Engineer: The target is the AraC effector-binding domain-containing protein from Bacillales.

Target sequence: MIIETKIIEKPAFSVVGMTETIQFDSTLPPSENAIAKLWERFGKRIPEIPGQLGWRSFGLMLQNPDNLPGAPFEYTAAVQIYQDRDIPEGMIRMEVPAARYIVLTSRGPLDGISDVFGHFWGHWLPNSPYEYDGGTRTGKYEFEFYDQRYTQPDDPNSEIDIYFPIRAK

Starting binder: KVLTMKEWEELLREFFEENPEFAEYADLGIPEIDDILEENEEFREAVYAFMEEKAGGEVTFASFNDQ

The two are predicted to dock like this:
């Protein structure tokens, strides 16, 4: 359930993570999807990453704005760094550019996160003075943001933020 | 050293007791403190120097599942 909405300016920041090209397969249960498997693999290796900034992680998405729904997209599971150190094998460093975002705070089980995306694309954005500013043309990422408010996938009290890049029309 | 979220919180409390110049942040939650770590280089450098001294070396964080 969306419990808070705000617009912020966020400066550029650096992350270290693992990237995969994701194509959803509607014949699989949500627990077996590629994003969940990526987080399982990446999560075990978080202790290997030096220079982490605080207790926060990111699910970064780079969409192609001209694609039909369900087209493949890049997803990166990552943690923020404050200092560029040796990057563990099989990981990459990325720079997330500065952007203006609408931030939607979701409370509830993780399987309800799709409703947040549906609300942004189907309701909030069309009724706003903004355009979407993310995707491959701008290089700006929409992302899931996890901090200590997130507990576990099935917790009704768990909270996460979803960031969507926006610009004024 | 690999820190859990609980260990990080405990070390932050100790940091604020030993560094009263940052006391204005001492009652904030971890999300707000992490925001300040991002924005304030002086605070960030002080916190991580303290953490590395207490840990006896470089620090990292445990996986979310190991909290």
């Amino acid at each position: 359930m969306i419990i808070e909405t705000k617009i912020i300016e966020k400066p550029a920041f650096s992350v270290v993570g693992m990237t995969e090209t994701i194509q959803f397969d509607s014949t699989l249960p949500p627990s077996e999807n590629a994003i969940a498997k990526l987080w399982e693999r990446f999560g075990k290796r978080i202790p290997e990453i030096p220079g982490q900034l605080g207790w926060r992680s990111f699910g970064l998405m780079l969409q192609n704005p001209d694609n039909l729904p369900g087209a493949p997209f890049e997803y990166t599971a990552a943690v923020q760094i404050y200092q560029d150190r040796d990057i563990p094998e099989g990981m990459i460093r990325m720079e997330v550019p500065a952007a203006r975002y609408i931030v939607l705070t979701s409370r509830g089980p993780l399987d309800g996160i799709s409703d947040v995306f549906g609300h942004f694309w189907g309701h909030w954005l069309p009724n706003s003075p903004y355009e979407y500013d993310g995707g491959t043309r701008t290089g700006k990422y929409e992302f899931e943001f996890y901090d200590q408010r997130y507990t576990q996938p099935d917790d009704p009290n768990s909270e996460i933020d979803i960031y969507f890049p926006i610009r004024a029309k | 050293k690999v820190l859990t979220m609980k260990e990080w919180e405990e070390l932050l409390r100790e940091f604020f007791e030993e560094n009263p110049e940052f006391a204005e942040y001492a009652d904030l939650g971890i999300p707000e403190i992490d925001d300040i770590l991002e924005e304030n280089e002086e605070f960030r450098e002080a916190v991580y120097a303290f953490m590395e001294e207490k840990a006896g070396g470089e620090v990292t964080f445990a996986s979310f599942n190991d909290q």

Analyst: All structures and binding outcomes here are predictions from modeled complexes, not measurements.

Engineer: Binder Thr4 grazes target Trp55, while binder Phe61 rests against target Gln52, Gly54 and Trp55. Will T4M+F61D let the binder engage the target more strongly?

Analyst: No, far less strongly, the prediction says. No reliable pose emerges. Trading a packed ring for a charged carboxylate is the likelier cause, though the replacements are not separated.

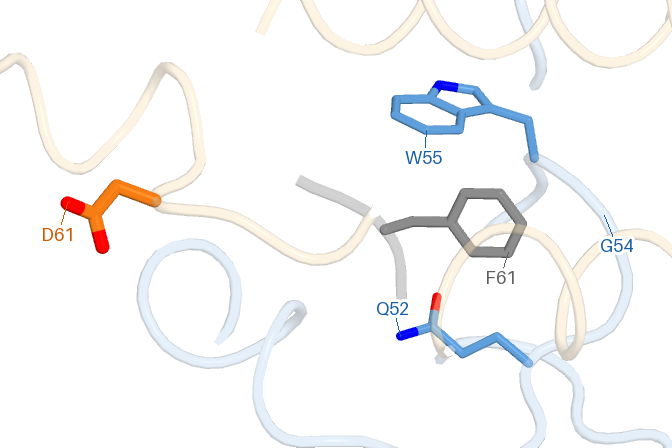
F61D laid onto the starting pose beside target Gln52, Gly54 and Trp55, with the old side chain gray, the new one orange and target residues blue. In every panel, a dashed line is a polar contact in that particular model; the text counts only contacts that most of the models share.

Engineer: Binder Tyr48 hydrogen-bonds to the target backbone at Gln52 and Gly54 and leans on target Tyr82. Binder Glu52 skims target Tyr82 and Arg85. Which way does Y48W+E52K move binding?

Analyst: Predicted binding drops steeply. Tryptophan keeps the Tyr82 contact but loses the hydrogen bonds, and lysine brings positive charge close to Arg85. Either could be responsible.

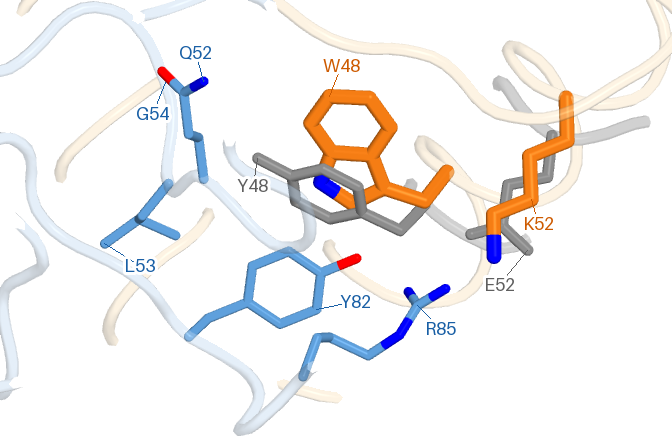
Y48W+E52K with target Gln52, Gly54, Tyr82 and Arg85.

Engineer: Asp34, in the binder's second helix, touches target Gly54 and hydrogen-bonds to the backbone of target Trp55. Does D34K help, hurt or do neither?

Analyst: It is predicted to hurt badly, leaving no dependable pose. The lysine would lie near target Arg56, so repulsion is plausible.

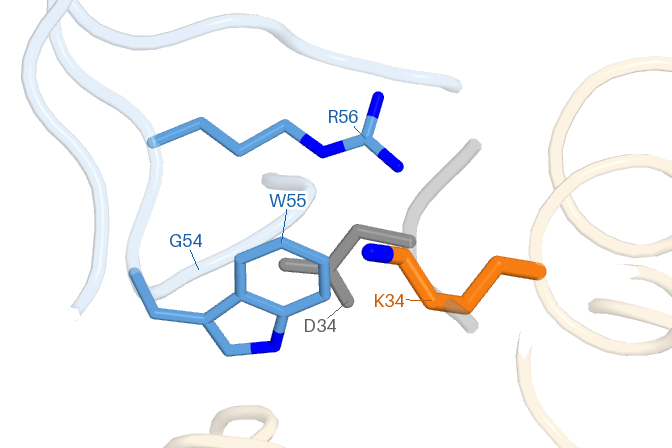
D34K with target Gly54, Trp55 and Arg56.

Engineer: Binder loop residue Glu58 forms a salt bridge with target Arg85. With E58K, would the complex be more or less stable?

Analyst: Less stable, as modeled. Lysine now sits near Arg85, probably turning attraction into repulsion. A new contact between binder Phe64 and target Tyr150 does not make up for it.

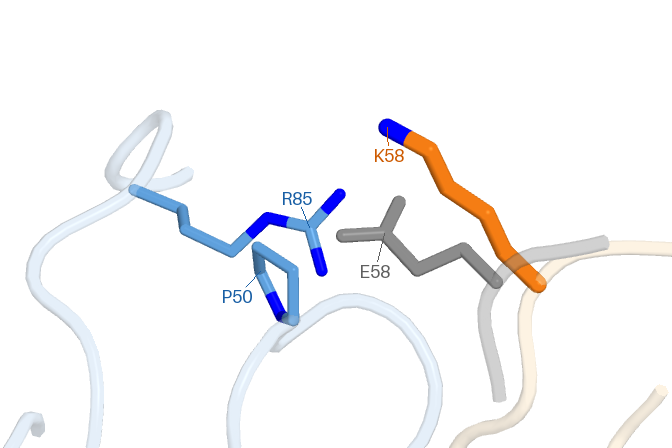
E58K with target Pro50 and Arg85.

Engineer: Arg44, in the binder's third helix, lies against target Tyr82. Does R44D outperform the current lead, still the starting design?

Analyst: No, it is predicted to underperform by a wide margin, with no trustworthy pose. Arginine can lay its long, positively charged side chain across an aromatic ring, and a short acid is probably a poor substitute.

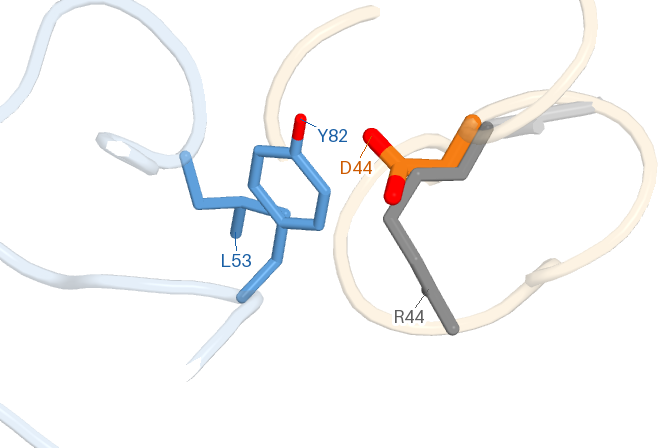
R44D laid onto the starting pose, with target Leu53 and Tyr82.

Engineer: Binder Leu37 brushes target Leu53 and Gly54, and binder Gln67 sits against target Trp55. Would L37K+Q67H make this a poorer binder?

Analyst: Yes, a much poorer one in the prediction, and its placement becomes uncertain. Lysine may be unwelcome beside the greasy Leu53, or may disturb the binder's fold, but the histidine could contribute too.

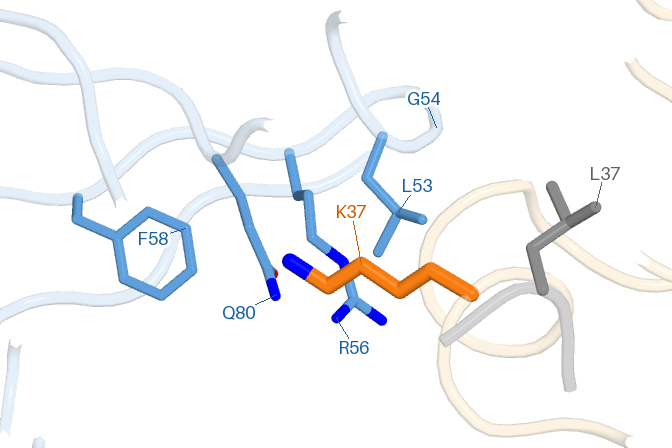
L37K laid onto the starting pose, with target Leu53, Gly54 and Arg56.

Engineer: Leu3, in the binder's first strand, makes only glancing contact with target Trp55. Will L3A strengthen engagement?

Analyst: No, engagement is predicted to weaken. Alanine makes the same marginal contact, so the interface does not explain the loss. The larger side chain may help support the binder itself.

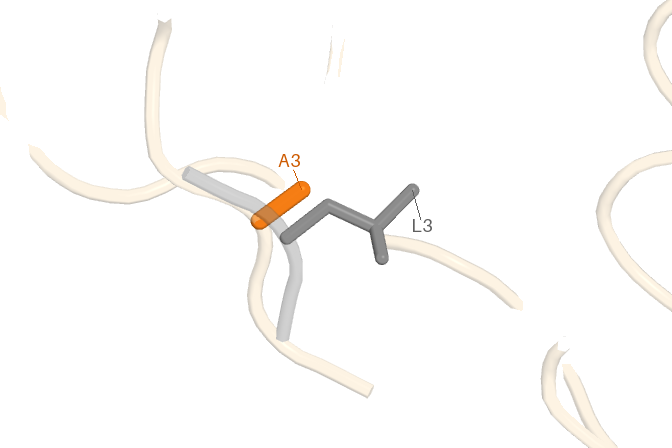
L3A, with no target residue near enough to draw.

Engineer: Binder Asp34 meets target Gly54 and the Trp55 backbone, while binder Val59 has no lasting target contact. In which direction does D34F+V59I shift binding?

Analyst: Upward in the prediction, and this variant becomes the current lead. Phenylalanine gives up the hydrogen bond but spreads across target Leu53, Gly54, Trp55 and Arg56. Binder Phe64 gains contacts with target Asp147 and Tyr150, while salt bridges from binder Asp35 to target Arg56 and binder Glu38 to target Lys10 disappear. Broader packing may explain the gain, but Ile59, though still off the interface, could share the credit.

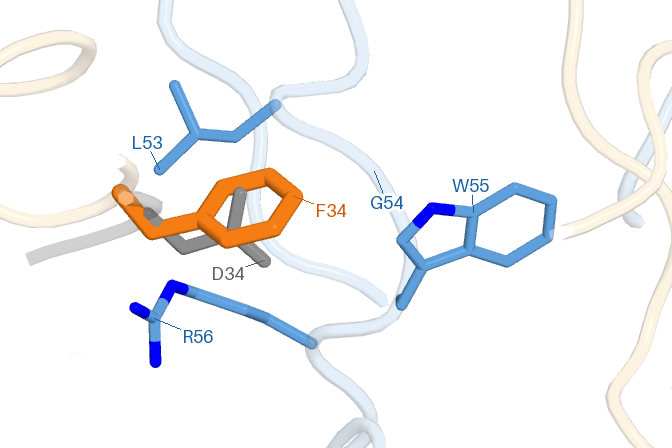
D34F with target Leu53, Gly54, Trp55 and Arg56.

Engineer: In this lead, binder Phe61 covers the target loop from Gln52 to Trp55, and binder Leu3 just reaches Trp55. How does L3F+F61D rate?

Analyst: It hurts severely in the model, with no credible pose. Both variants carrying Asp61 behave this way, which points toward the aspartate without isolating it.

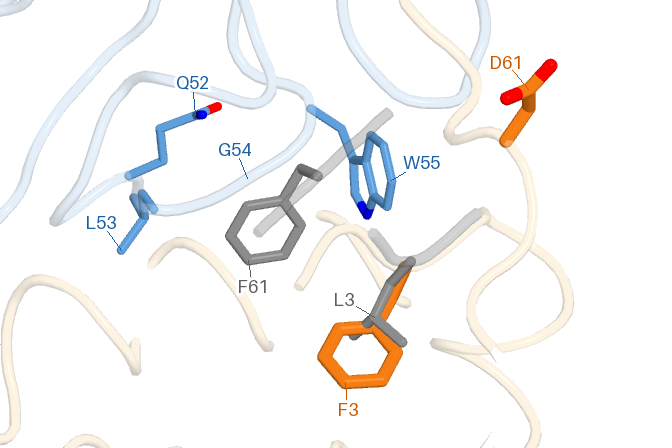
L3F+F61D laid onto the lead's pose, with target Gln52, Leu53, Gly54 and Trp55.

Engineer: Take binder Phe61 alone, on that same target loop. Would F61I leave the complex more or less stable?

Analyst: The computed complex is less stable. Isoleucine keeps target Gln52, Gly54 and Trp55 but loses Leu53, and binder Phe64 slips off target Tyr146. Salt bridges gained elsewhere do not compensate. A flat ring seems to fit here better than a branched hydrophobic group.

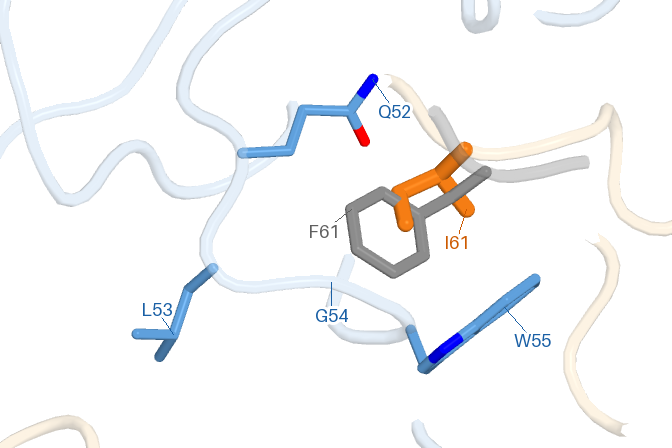
F61I with target Gln52, Leu53, Gly54 and Trp55.

Engineer: Ile30, in the binder's second helix, contacts target Gln148. Does I30T outperform the current lead?

Analyst: Yes, it is predicted to, and it takes over as lead. Threonine still meets Gln148, and binder Phe34 now does too. Binder Pro31 shifts from Gln148 to target Arg149, and binder Asp35 regains its salt bridge with target Arg56. A smaller, more polar side chain may let the helix settle better against this polar loop.

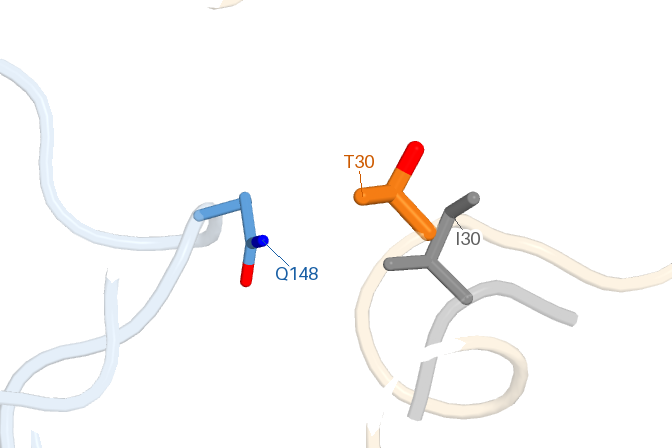
I30T with target Gln148.

Engineer: Binder Arg44 still rests on target Tyr82. Would R44H make the binder poorer?

Analyst: Yes, poorer by prediction. Histidine keeps the Tyr82 contact, so touching the ring is apparently not enough. Taken with the aspartate result, this suggests that arginine's reach or positive charge matters.

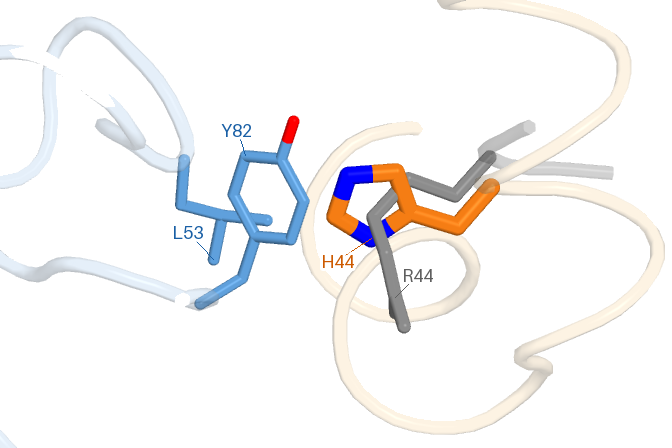
R44H with target Leu53 and Tyr82.

Engineer: Thr60, in the binder's second strand, nestles against target Pro47 and hydrogen-bonds to its backbone. Will T60S give stronger engagement?

Analyst: No, it is expected to bind about as strongly, so the lead keeps threonine. Serine preserves both interactions, suggesting that the methyl group adds little.

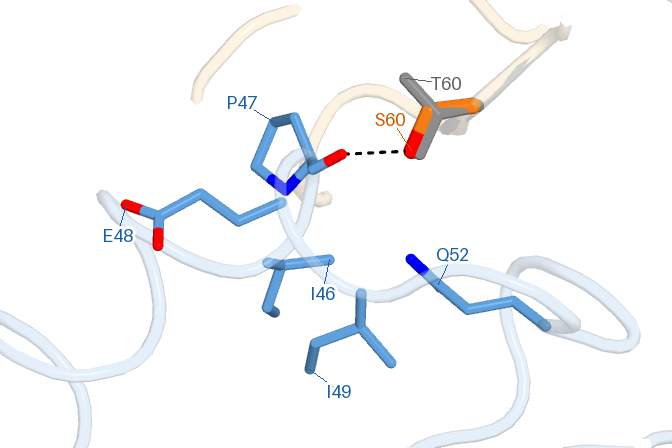
T60S with target Ile46, Pro47 and Gln52.

Engineer: Binder Phe61 spans target Gln52 through Trp55. Which way does binding go with F61Y?

Analyst: Downward, according to the model. Tyrosine touches the same residues, and binder Pro31 loses target Arg149, but that also happens harmlessly with T60S. The contacts offer no clear explanation; perhaps the added hydroxyl is costly to bury.

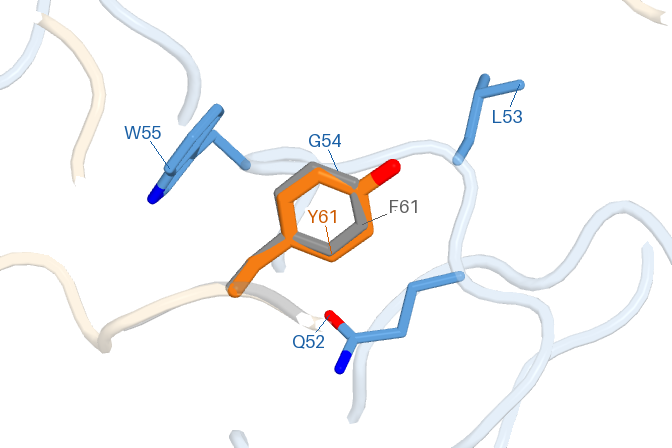
F61Y with target Gln52, Leu53, Gly54 and Trp55.

Engineer: Binder Phe34 now touches target Leu53 through Arg56, plus Gln148. Is the reversion F34D helpful, harmful or neutral?

Analyst: Neutral in the prediction, and Phe34 stays. Aspartate packs only against Gly54 but recovers the hydrogen bond to the Trp55 backbone. Binder Thr30 also gains contact with Trp55 and a hydrogen bond to Gln148. These polar interactions may offset the lost packing, so the ring is not essential with Thr30 and Ile59 present.

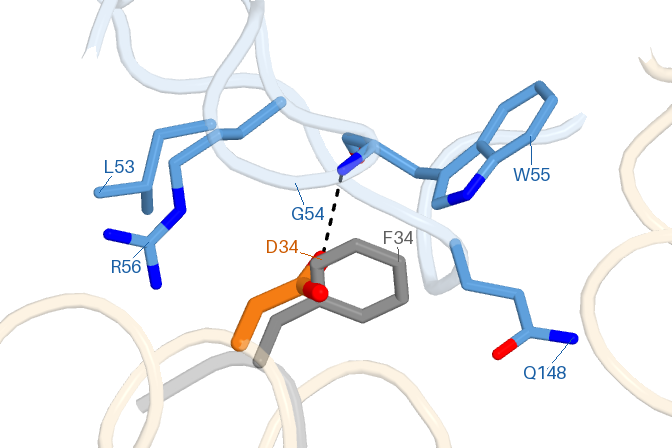
F34D with target Leu53, Gly54, Trp55, Arg56 and Gln148.

Engineer: Binder Glu38 touches target Leu53, forms a salt bridge with target Arg56 and hydrogen-bonds to target Gln80. Binder Tyr48 bonds to the Leu53 backbone and leans on target Tyr82. Would E38L+Y48F raise or lower the complex's stability?

Analyst: Predicted stability is far lower. Leucine packs against Leu53 and Gln80, and phenylalanine against Leu53 and Tyr82, but their predecessors' polar bonds are gone. Nonpolar contact seems unable to replace them, though the loss cannot be divided between the replacements.

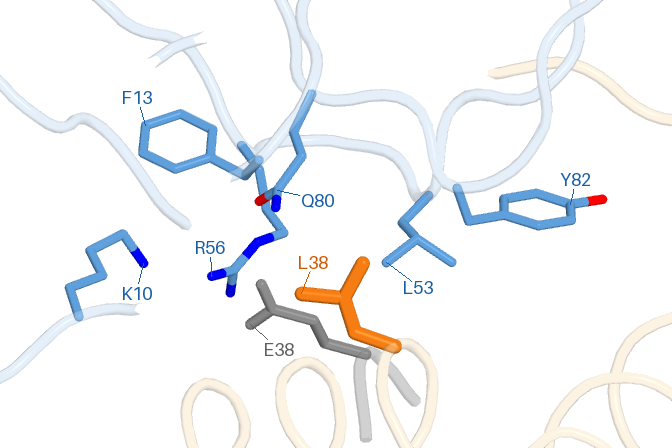
E38L with target Leu53, Arg56, Gln80 and Tyr82.

Engineer: Binder Thr60 retains its packing and hydrogen bond with target Pro47. Does T60W beat the current lead?

Analyst: No, the prediction puts it far behind. Tryptophan abandons Pro47 for target Glu48, Ile49 and Pro50. Binder Phe61 also loses target Leu53, and binder Ser63 loses target Gly43. The bulky ring probably dislodges this segment, besides removing the hydroxyl that serine preserves.

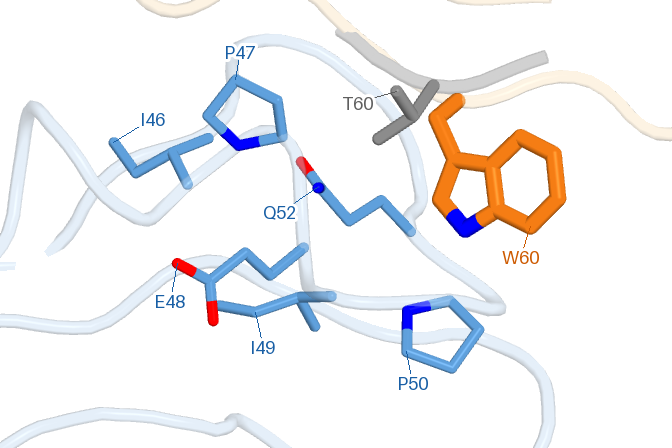
T60W with target Pro47, Glu48, Ile49 and Pro50.

Engineer: Binder Leu3 remains at the fringe of target Trp55. Would L3Y make a poorer binder?

Analyst: No, a better one as predicted, and it becomes the current lead. Tyrosine itself hardly meets Trp55, but binder Pro31 regains target Gln148 and binder Tyr48 bonds again to the backbone of target Gln52. The benefit looks indirect. Since alanine does worse, bulk here may steady the binder's shape.

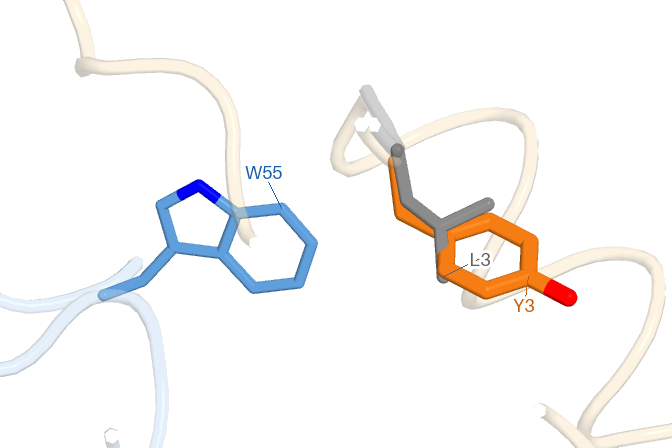
L3Y with target Trp55.

Engineer: Binder Phe34 lies on target Leu53, Gly54, Trp55 and Gln148. Binder Glu38 has salt bridges to target Lys10 and Arg56, a hydrogen bond to target Gln80 and contact with Leu53. Will F34V+E38M strengthen engagement?

Analyst: No, modeled engagement is much weaker. Valine reaches only Leu53 and Arg56, and methionine only Leu53. The backbone hydrogen bond from binder Ala62 to Trp55 goes too. Both variants lacking Glu38 fare badly, which suggests its polar bonds matter, although each carries another replacement.

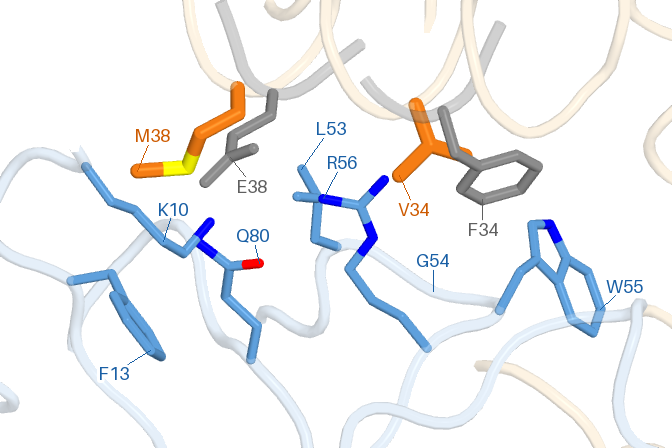
F34V+E38M with target Lys10, Leu53, Trp55, Arg56 and Gln80.

Engineer: Which design comes out best overall?

Analyst: The one carrying L3Y+I30T+D34F+V59I. It is predicted to bind far better than the start, with a confidently modeled interface.

Final binder: KVYTMKEWEELLREFFEENPEFAEYADLGTPEIFDILEENEEFREAVYAFMEEKAGGEITFASFNDQ

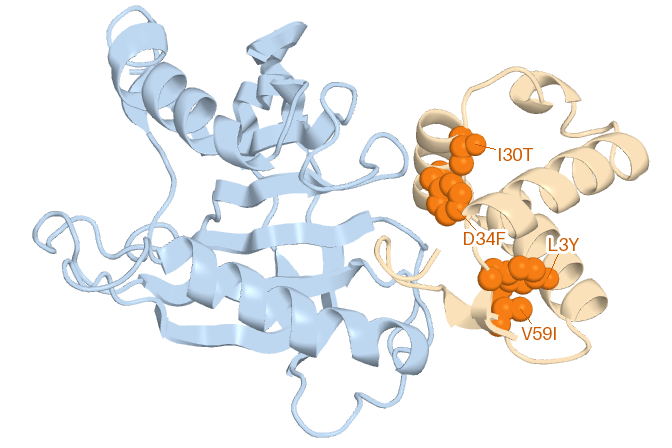
The final complex, with the target pale blue, the binder pale orange and side chains that differ from the start as orange spheres.

Engineer: What does this target want from a binder?

Analyst: The predictions favor close coverage of the target loop from Gln52 to Trp55. Binder Phe61 suits it better than isoleucine or tyrosine, and binder position 34 can offer either phenylalanine's packing or aspartate's hydrogen bond. Binder Met5, Trp8 and Phe64 also gather around Trp55, though they are never varied.

Around that center, the models favor a small hydroxyl side chain at binder position 60 for target Pro47, arginine at 44 for target Tyr82, and threonine over isoleucine at 30 for target Gln148. Tyrosine at 3 appears to help indirectly. Paired replacements suggest, less firmly, keeping binder Glu38 for target Lys10, Arg56 and Gln80, and binder Tyr48 for its bonds to the loop's backbone.

The predictions argue against lysine near target Arg56 or Arg85, aspartate at binder position 44 and probably 61, a bulky ring at 60, and trading the polar bonds at 38 and 48 for nonpolar contact.